# Editing a minibinder against a Streptomyces RICIN domain-containing protein

The target is a RICIN domain-containing protein from Streptomyces.

Target sequence: MGLPVHGGGYHTIACVRSGKVLYVAGSSTADGAAVVQMTADGRTSQQWQPRPQTGGEFVLVNRNSGKVLDVKGGSTADGVALIQ

Starting binder: DDDSTVNYRQVGLYQLSDGTYLFMFRYRDRYAVLLLDDVDADRQRGTAEAVVNGTRYRFRFRQDDDDPDTYIVTITNLDTGRTRTLRFTRVRQ

Modelled complex:
């Protein structure tokens, strides 16, 4: 077994502090759907593929929706949520 | 600062199901995901390097020794040596 291949697979993404995984609320496929943490249960809305970008950064693509993890509205305001 | 408050739920150390560690943080209106080179998960510390628009940067994060809800992220421009420090404080659910 070689090293993990980021561009080839889907993964849960677990917050180390909480033990919960990133999840698109309601398993929604809509733009702007909230991304929250929940207990892992194997559904595809909890699975993400890291795709490398130029410069060593990554985007995270949701398996269920095909959409990318992002920040709501591009705002610096308090309480800005993660969305897809 | 209010940036650290807004971003804390999203900021932190994450682990993929294959064991890879990521550090996620928000900078201005951007969300950044860094693949970590060196991680001390027990102490919530790690480093990454990335090239942004031709310039190499080193990112170092650590949990504040006195406040476990705060992360400190140091960004060093490896071409100039200039360093910038951001602080993110966790917002409880």
């Amino acid at each position: 077994m070689g090293l993990p291949v980021h561009g080839g697979g889907y993964h849960t993404i677990a917050c180390v502090r909480s033990g919960k995984v990133l999840y698109v609320a309601g398993s929604s496929t809509a733009d702007g759907a909230a991304v929250v943490q929940m207990t892992a249960d194997g559904r595809t809305s909890q699975q993400w593929q890291p795709r490398p970008q130029t410069g060593g950064e990554f985007v995270l693509v949701n398996r269920n929706s095909g959409k990318v993890l992002d920040v709501k509205g591009g705002s610096t305001a308090d309480g800005v949520a993660l969305i897809q | 600062d209010d940036d650290s408050t807004v971003n804390y739920r999203q900021v932190g150390l994450y682990q993929l199901s294959d064991g890879t560690y990521l550090f996620m943080f928000r900078y201005r209106d951007r969300y950044a995901v860094l693949l970590l080179d060196d991680v001390d998960a027990d102490r919530q510390r790690g480093t990454a390097e990335a090239v942004v628009n031709g310039t190499r940067y080193r990112f170092r994060f650590r949990q504040d020794d006195d406040d476990p809800d705060t992360y400190i992220v140091t960004i060093t421009n490896l071409d100039t040596g200039r360093t910038r420090t951001l602080r993110f404080t966790r917002v409880r659910q």

Nothing here is measured: every structure and every effect on binding is a computed prediction.

## The first and fifth strands

What happens when valine 6, in the binder's first strand, is changed to isoleucine? Predicted binding stays about the same. Val6 only grazes the target's Asp78, while the larger Ile6 rests against its Val36. The new hydrophobic contact brings no clear benefit, so the starting design remains the parent, the best design so far on which each step builds.

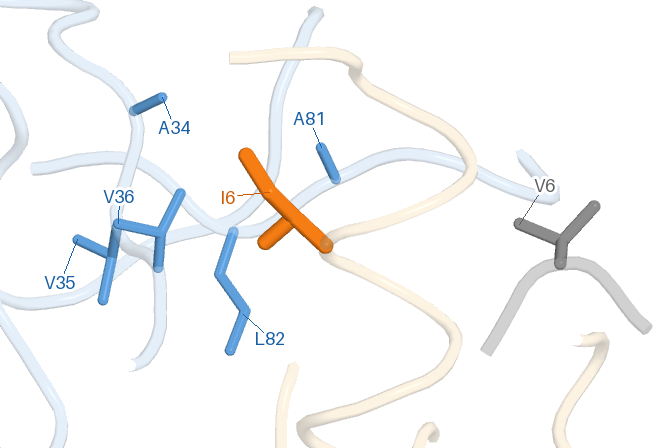
Valine 6 to isoleucine near target Val36 and Leu82, with the old binder overlaid on the new pose, the old side chain gray, the new one orange and target residues blue. Only one of the repeated predictions is pictured each time, with dashes for its possible hydrogen bonds; the text counts only contacts that most of the models share.

How about valine 52 to arginine, in the fifth strand? The model predicts stronger binding. Val52 hardly reaches the target's Glu57, but Arg52 forms a salt bridge with it. A long, positively charged side chain seems to suit this acidic neighbor, and the design becomes the parent.

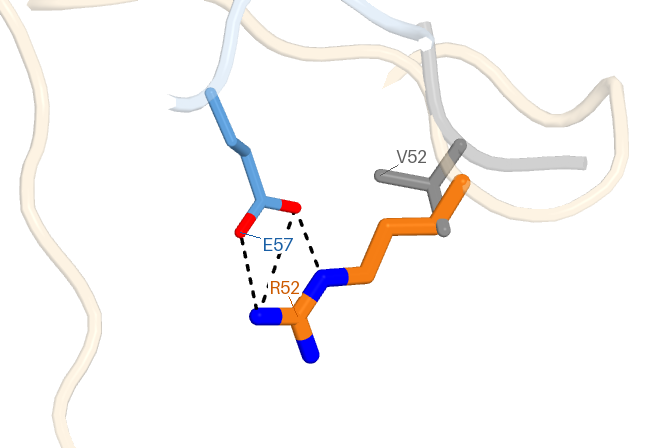
Valine 52 to arginine, with target Glu57.

Does going smaller, valine 6 to alanine, matter? Predicted binding is essentially unchanged. Like valine, Ala6 only brushes the target's Asp78. With a larger and a smaller side chain both tolerated, this position probably contributes little, and the parent keeps Val6.

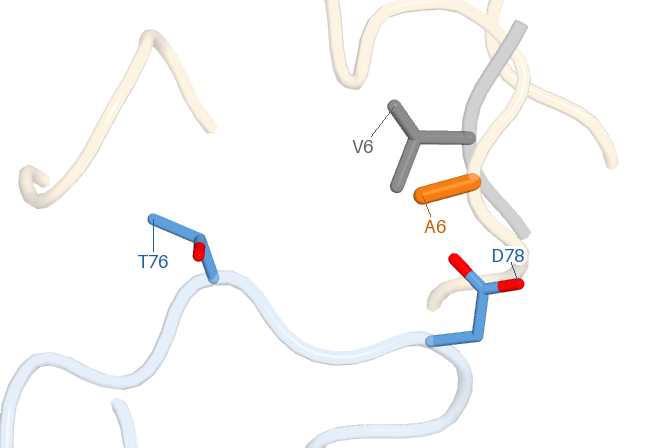
Valine 6 to alanine, with target Thr76 and Asp78.

## Around the rim and across the sheet

What does tyrosine 71 to aspartate do in the binder's seventh strand? It leaves predicted binding about level. A faint contact with the target's Arg17 becomes a salt bridge, and binder Leu34 settles against target Glu57. The charge pair may only offset the cost of losing an aromatic residue that suits a strand, and the edit is not kept.

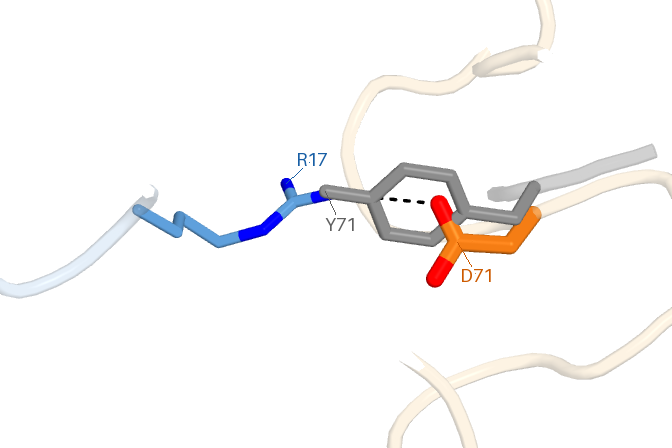
Tyrosine 71 to aspartate, with target Arg17.

And aspartate 37 to asparagine, in a binder loop? Again, predicted binding hardly moves. Asp37 skims the target's Met1, Asn37 has no lasting contact, and binder Leu16 slips off target Pro50. This charge appears dispensable, and the parent stands.

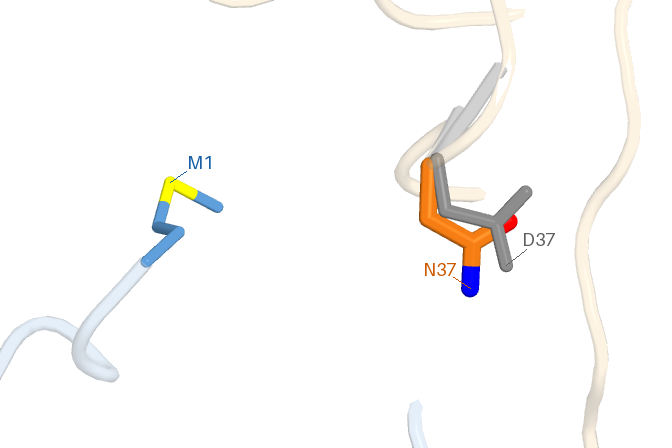
Aspartate 37 to asparagine, with target Met1.

Does leucine 22 to isoleucine, in the third strand, make a difference? Binding is predicted to be much the same. The side chain trades a marginal contact with target Leu60 for an equally marginal one with target Ile13, while binder Leu16 loses target Pro50. Neither shape seems to fit better, so Leu22 stays.

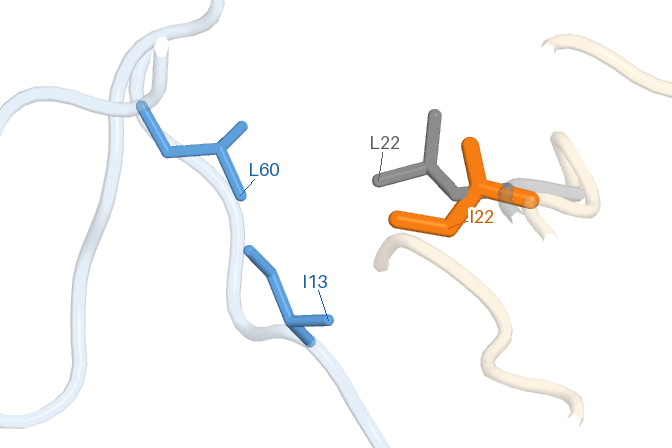
Leucine 22 to isoleucine, with target Ile13 and Leu60.

What follows from tyrosine 31 to leucine, in the fourth strand? Predicted binding is stronger. Tyr31 lies against the target's Val71 and Leu82. Leu31 keeps both, adds Leu69 and Asp70, and hydrogen-bonds to Asp70 through its backbone. Binder Arg30 also gains a salt bridge with Asp70, and binder Met24 and Arg26 reach target Ile13 and Val80, though the Leu16 contact with target Pro50 goes.

The smaller side chain plausibly lets the strand sit closer to this largely hydrophobic patch. This design is the new parent.

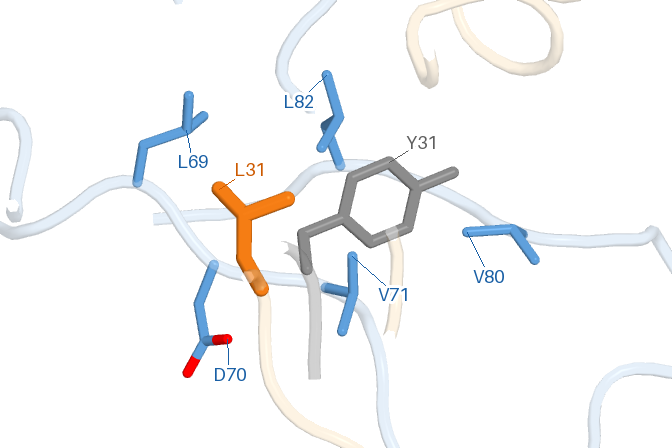
Tyrosine 31 to leucine, with target Leu69, Asp70, Val71, Val80 and Leu82.

What if aspartate 18 to tyrosine, valine 33 to aspartate and glutamine 93 to aspartate are made together? Predicted binding becomes far weaker. In its loop, Tyr18 loses the contacts Asp18 makes with the target's His6 and His11. In the fourth strand, Asp33 still touches target Phe58 but gives up valine's backbone hydrogen bond to it and the packing against target Leu60. Position 93, at the binder's tail, has no stable contact either way.

Binder Asn7 gains contacts with target Asp78 and Gly79, but several others vanish, including the salt bridge between binder Arg30 and target Asp70. Putting a charge against a hydrophobic surface is a likely culprit, although this step cannot separate the edits. All three are dropped.

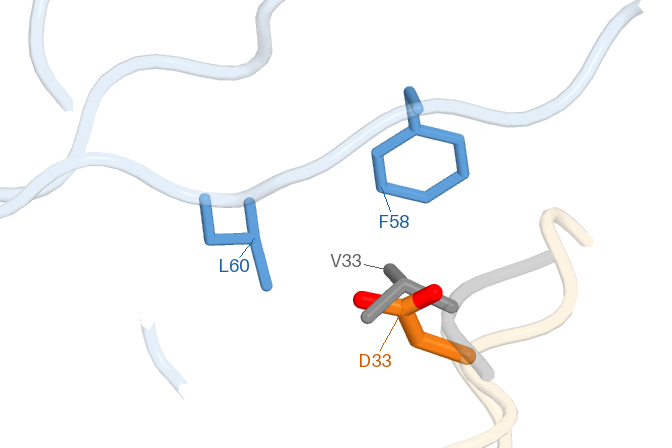
Valine 33 to aspartate, with target Phe58 and Leu60.

How does the binder fare with leucine 13 to isoleucine, leucine 35 to lysine and alanine 41 to proline? Together they strengthen predicted binding. The loop residue Ile13 keeps leucine's packing and backbone hydrogen bond with target Val16. Lys35, in the fourth strand, still lies against target Phe58, and Pro41, in another loop, grazes target Val16 as alanine does. Binder Gln44 loses touch with target Arg17.

The contacts do not explain the gain, and no single edit can be credited. All three carry forward.

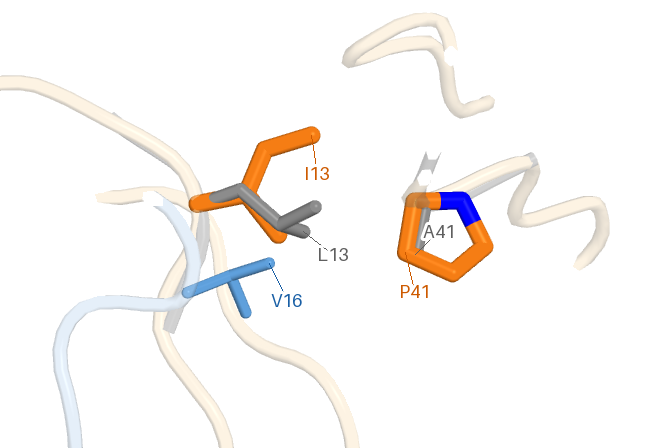
Leucine 13 to isoleucine and alanine 41 to proline, with target Val16.

## The first and second strands

Does asparagine 7 to tyrosine, in the first strand, change anything? Predicted binding holds roughly steady. Both residues make the same backbone hydrogen bond with the target's Val80. Such a bond needs no particular side chain, which may explain the indifference, and the parent keeps Asn7.

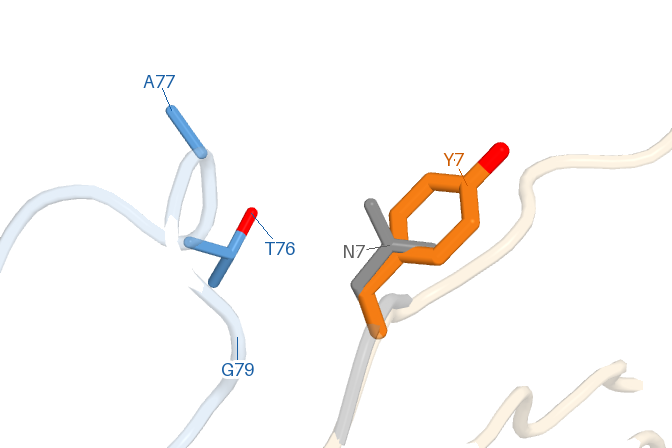
Asparagine 7 to tyrosine, with target Thr76, Ala77 and Gly79.

What comes of combining tyrosine 14 to arginine, valine 51 to isoleucine and proline 68 to alanine? The model predicts weaker binding. In the second strand, Tyr14 covers the target's Ile13, Ala14, Cys15 and Leu22. Arg14 hydrogen-bonds to target Gln37 but lets go of Cys15 and Leu22. Ile51, in the fifth strand, keeps the backbone bond to target Gly55 and adds packing there, while Ala68 loses the loop's backbone bond to target Arg17.

Binder Asn7 and Arg9 also lose their backbone bonds to target Val80. Poorer hydrophobic cover at position 14 may contribute, but the blame cannot be assigned to one edit, and none is kept.

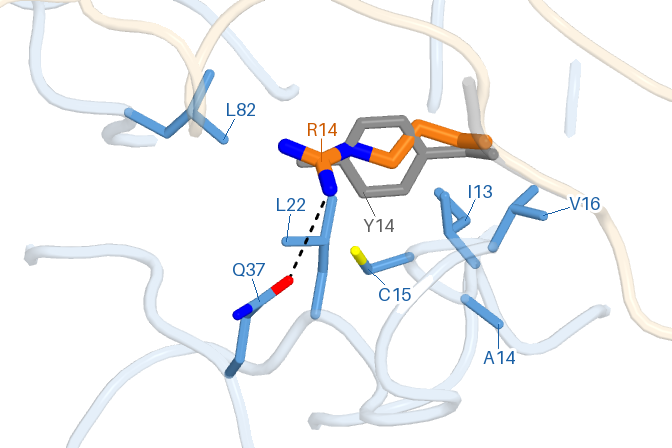
Tyrosine 14 to arginine, with target Ile13, Ala14, Cys15, Leu22 and Gln37.

What about tyrosine 14 to phenylalanine on its own? Predicted binding comes out stronger. Phe14 covers the same target residues as tyrosine, while binder Gln10 gains packing and a hydrogen bond with target Gln37, and binder Gln44 returns to target Arg17. The patch seems to prefer a ring without a polar tip, and removing the hydroxyl may leave room for Gln10. This design takes over as parent.

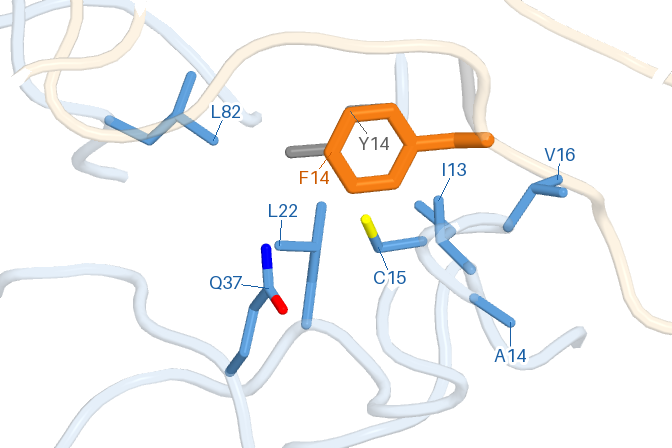
Tyrosine 14 to phenylalanine, with target Ile13, Ala14, Cys15, Leu22 and Gln37.

## Beside the target's loops

Is anything altered by arginine 26 to glutamine, in the third strand? Yes, predicted binding weakens. Both side chains lie against the target's Val71 and Val80, so the contacts offer no explanation. Arginine's length or charge may matter, and the parent retains it.

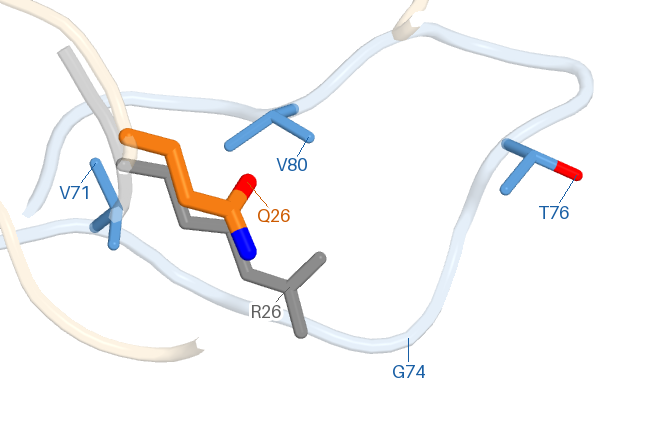
Arginine 26 to glutamine, with target Val71 and Val80.

Where does tyrosine 71 to methionine lead? It leads to weaker predicted binding. Met71 loses tyrosine's light touch on target Arg17, which binder Arg90 now presses against, bringing like charges together. Binder Arg9 loses target Ala81, and binder Gln10 loses its hydrogen bond to target Gln37. These scattered changes suggest an indirect effect on the pose, and the edit is discarded.

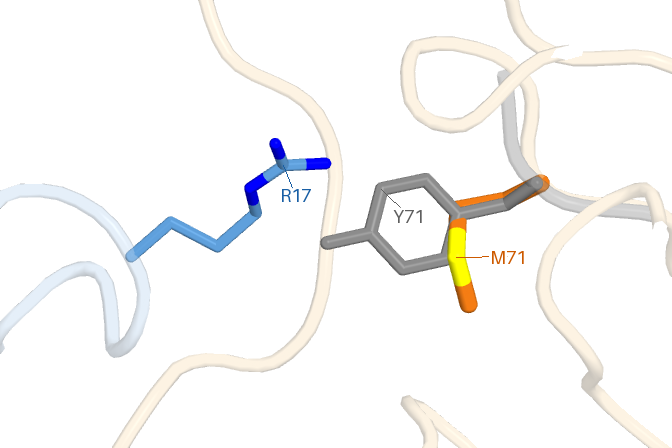
Tyrosine 71 to methionine, with target Arg17.

How does valine 91 to leucine, in the binder's tail, turn out? Binding is predicted to be weaker. Leu91 packs against the target's Asp78 and Gly79, which valine only skims, and binder Met24 gains target Leu60. However, binder Gln10 comes away from target Gln37, and binder Leu16 from target Pro50. The longer side chain may nudge the binder out of better contacts, so Val91 stays.

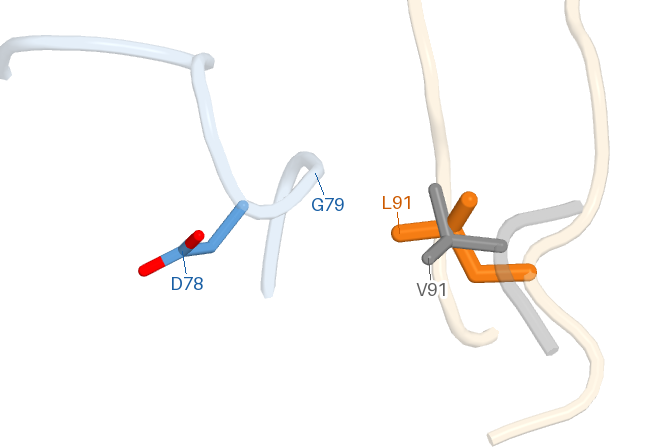
Valine 91 to leucine, with target Asp78 and Gly79.

And tyrosine 71 to asparagine? Predicted binding is weaker than the parent's. Asn71 has no sustained target contact. Binder Met24 gains target Ile13 and Leu60, but binder Arg9 loses its hold on target Gly79, Val80 and Ala81. Tyrosine may help position the binder, a role that only aspartate, with its salt bridge in an earlier parent, seems to make up for. Tyr71 remains.

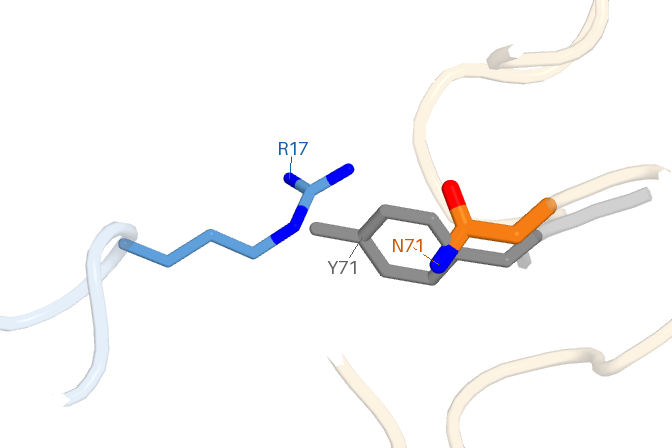
Tyrosine 71 to asparagine, with target Arg17.

## What this target wants

The best design carries valine 52 to arginine, tyrosine 31 to leucine, leucine 13 to isoleucine, leucine 35 to lysine, alanine 41 to proline and tyrosine 14 to phenylalanine. Its predicted binding is far stronger than the starting design's, and its interface is modelled with confidence.

Final binder: DDDSTVNYRQVGIFQLSDGTYLFMFRYRDRLAVLKLDDVDPDRQRGTAEAVRNGTRYRFRFRQDDDDPDTYIVTITNLDTGRTRTLRFTRVRQ

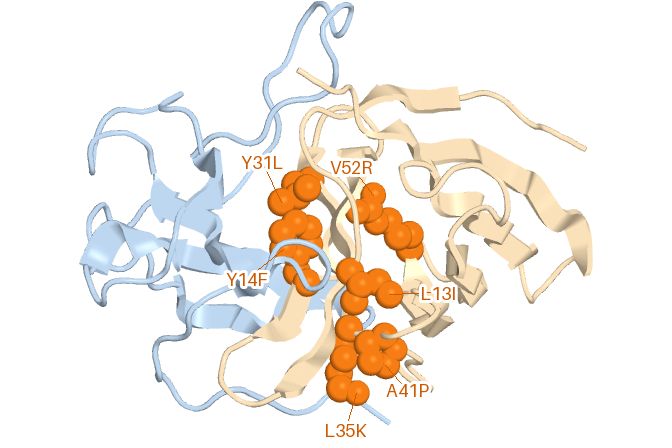
The whole final complex, with the target pale blue, the binder pale orange and side chains that differ from the start as orange spheres.

The predictions favor a hydrophobic center. That means phenylalanine at binder position 14 against the target's Ile13, Cys15 and Leu22, leucine at 31 against its Leu69, Val71 and Leu82, and probably valine at 33 against its Phe58 and Leu60. Backbone hydrogen bonds fasten binder residues 7, 9, 13, 15, 17, 33 and 51 to the target.

Around that center, the modelled interface pairs binder Arg52 with target Glu57, binder Arg30 with target Asp70, and binder Asp69 with target Arg17. It also favors keeping the binder's Arg26, Tyr71 and Val91, along with the contact between binder Gln10 and target Gln37. Binder positions 6, 7, 22 and 37 tolerate the edits tried.

The predictions argue against glutamine at binder position 26, methionine or asparagine at 71, and leucine at 91. Charges at 14 and 33 also look risky, though they appear only alongside other edits. A new contact is not enough to strengthen predicted binding, especially when established ones are lost elsewhere.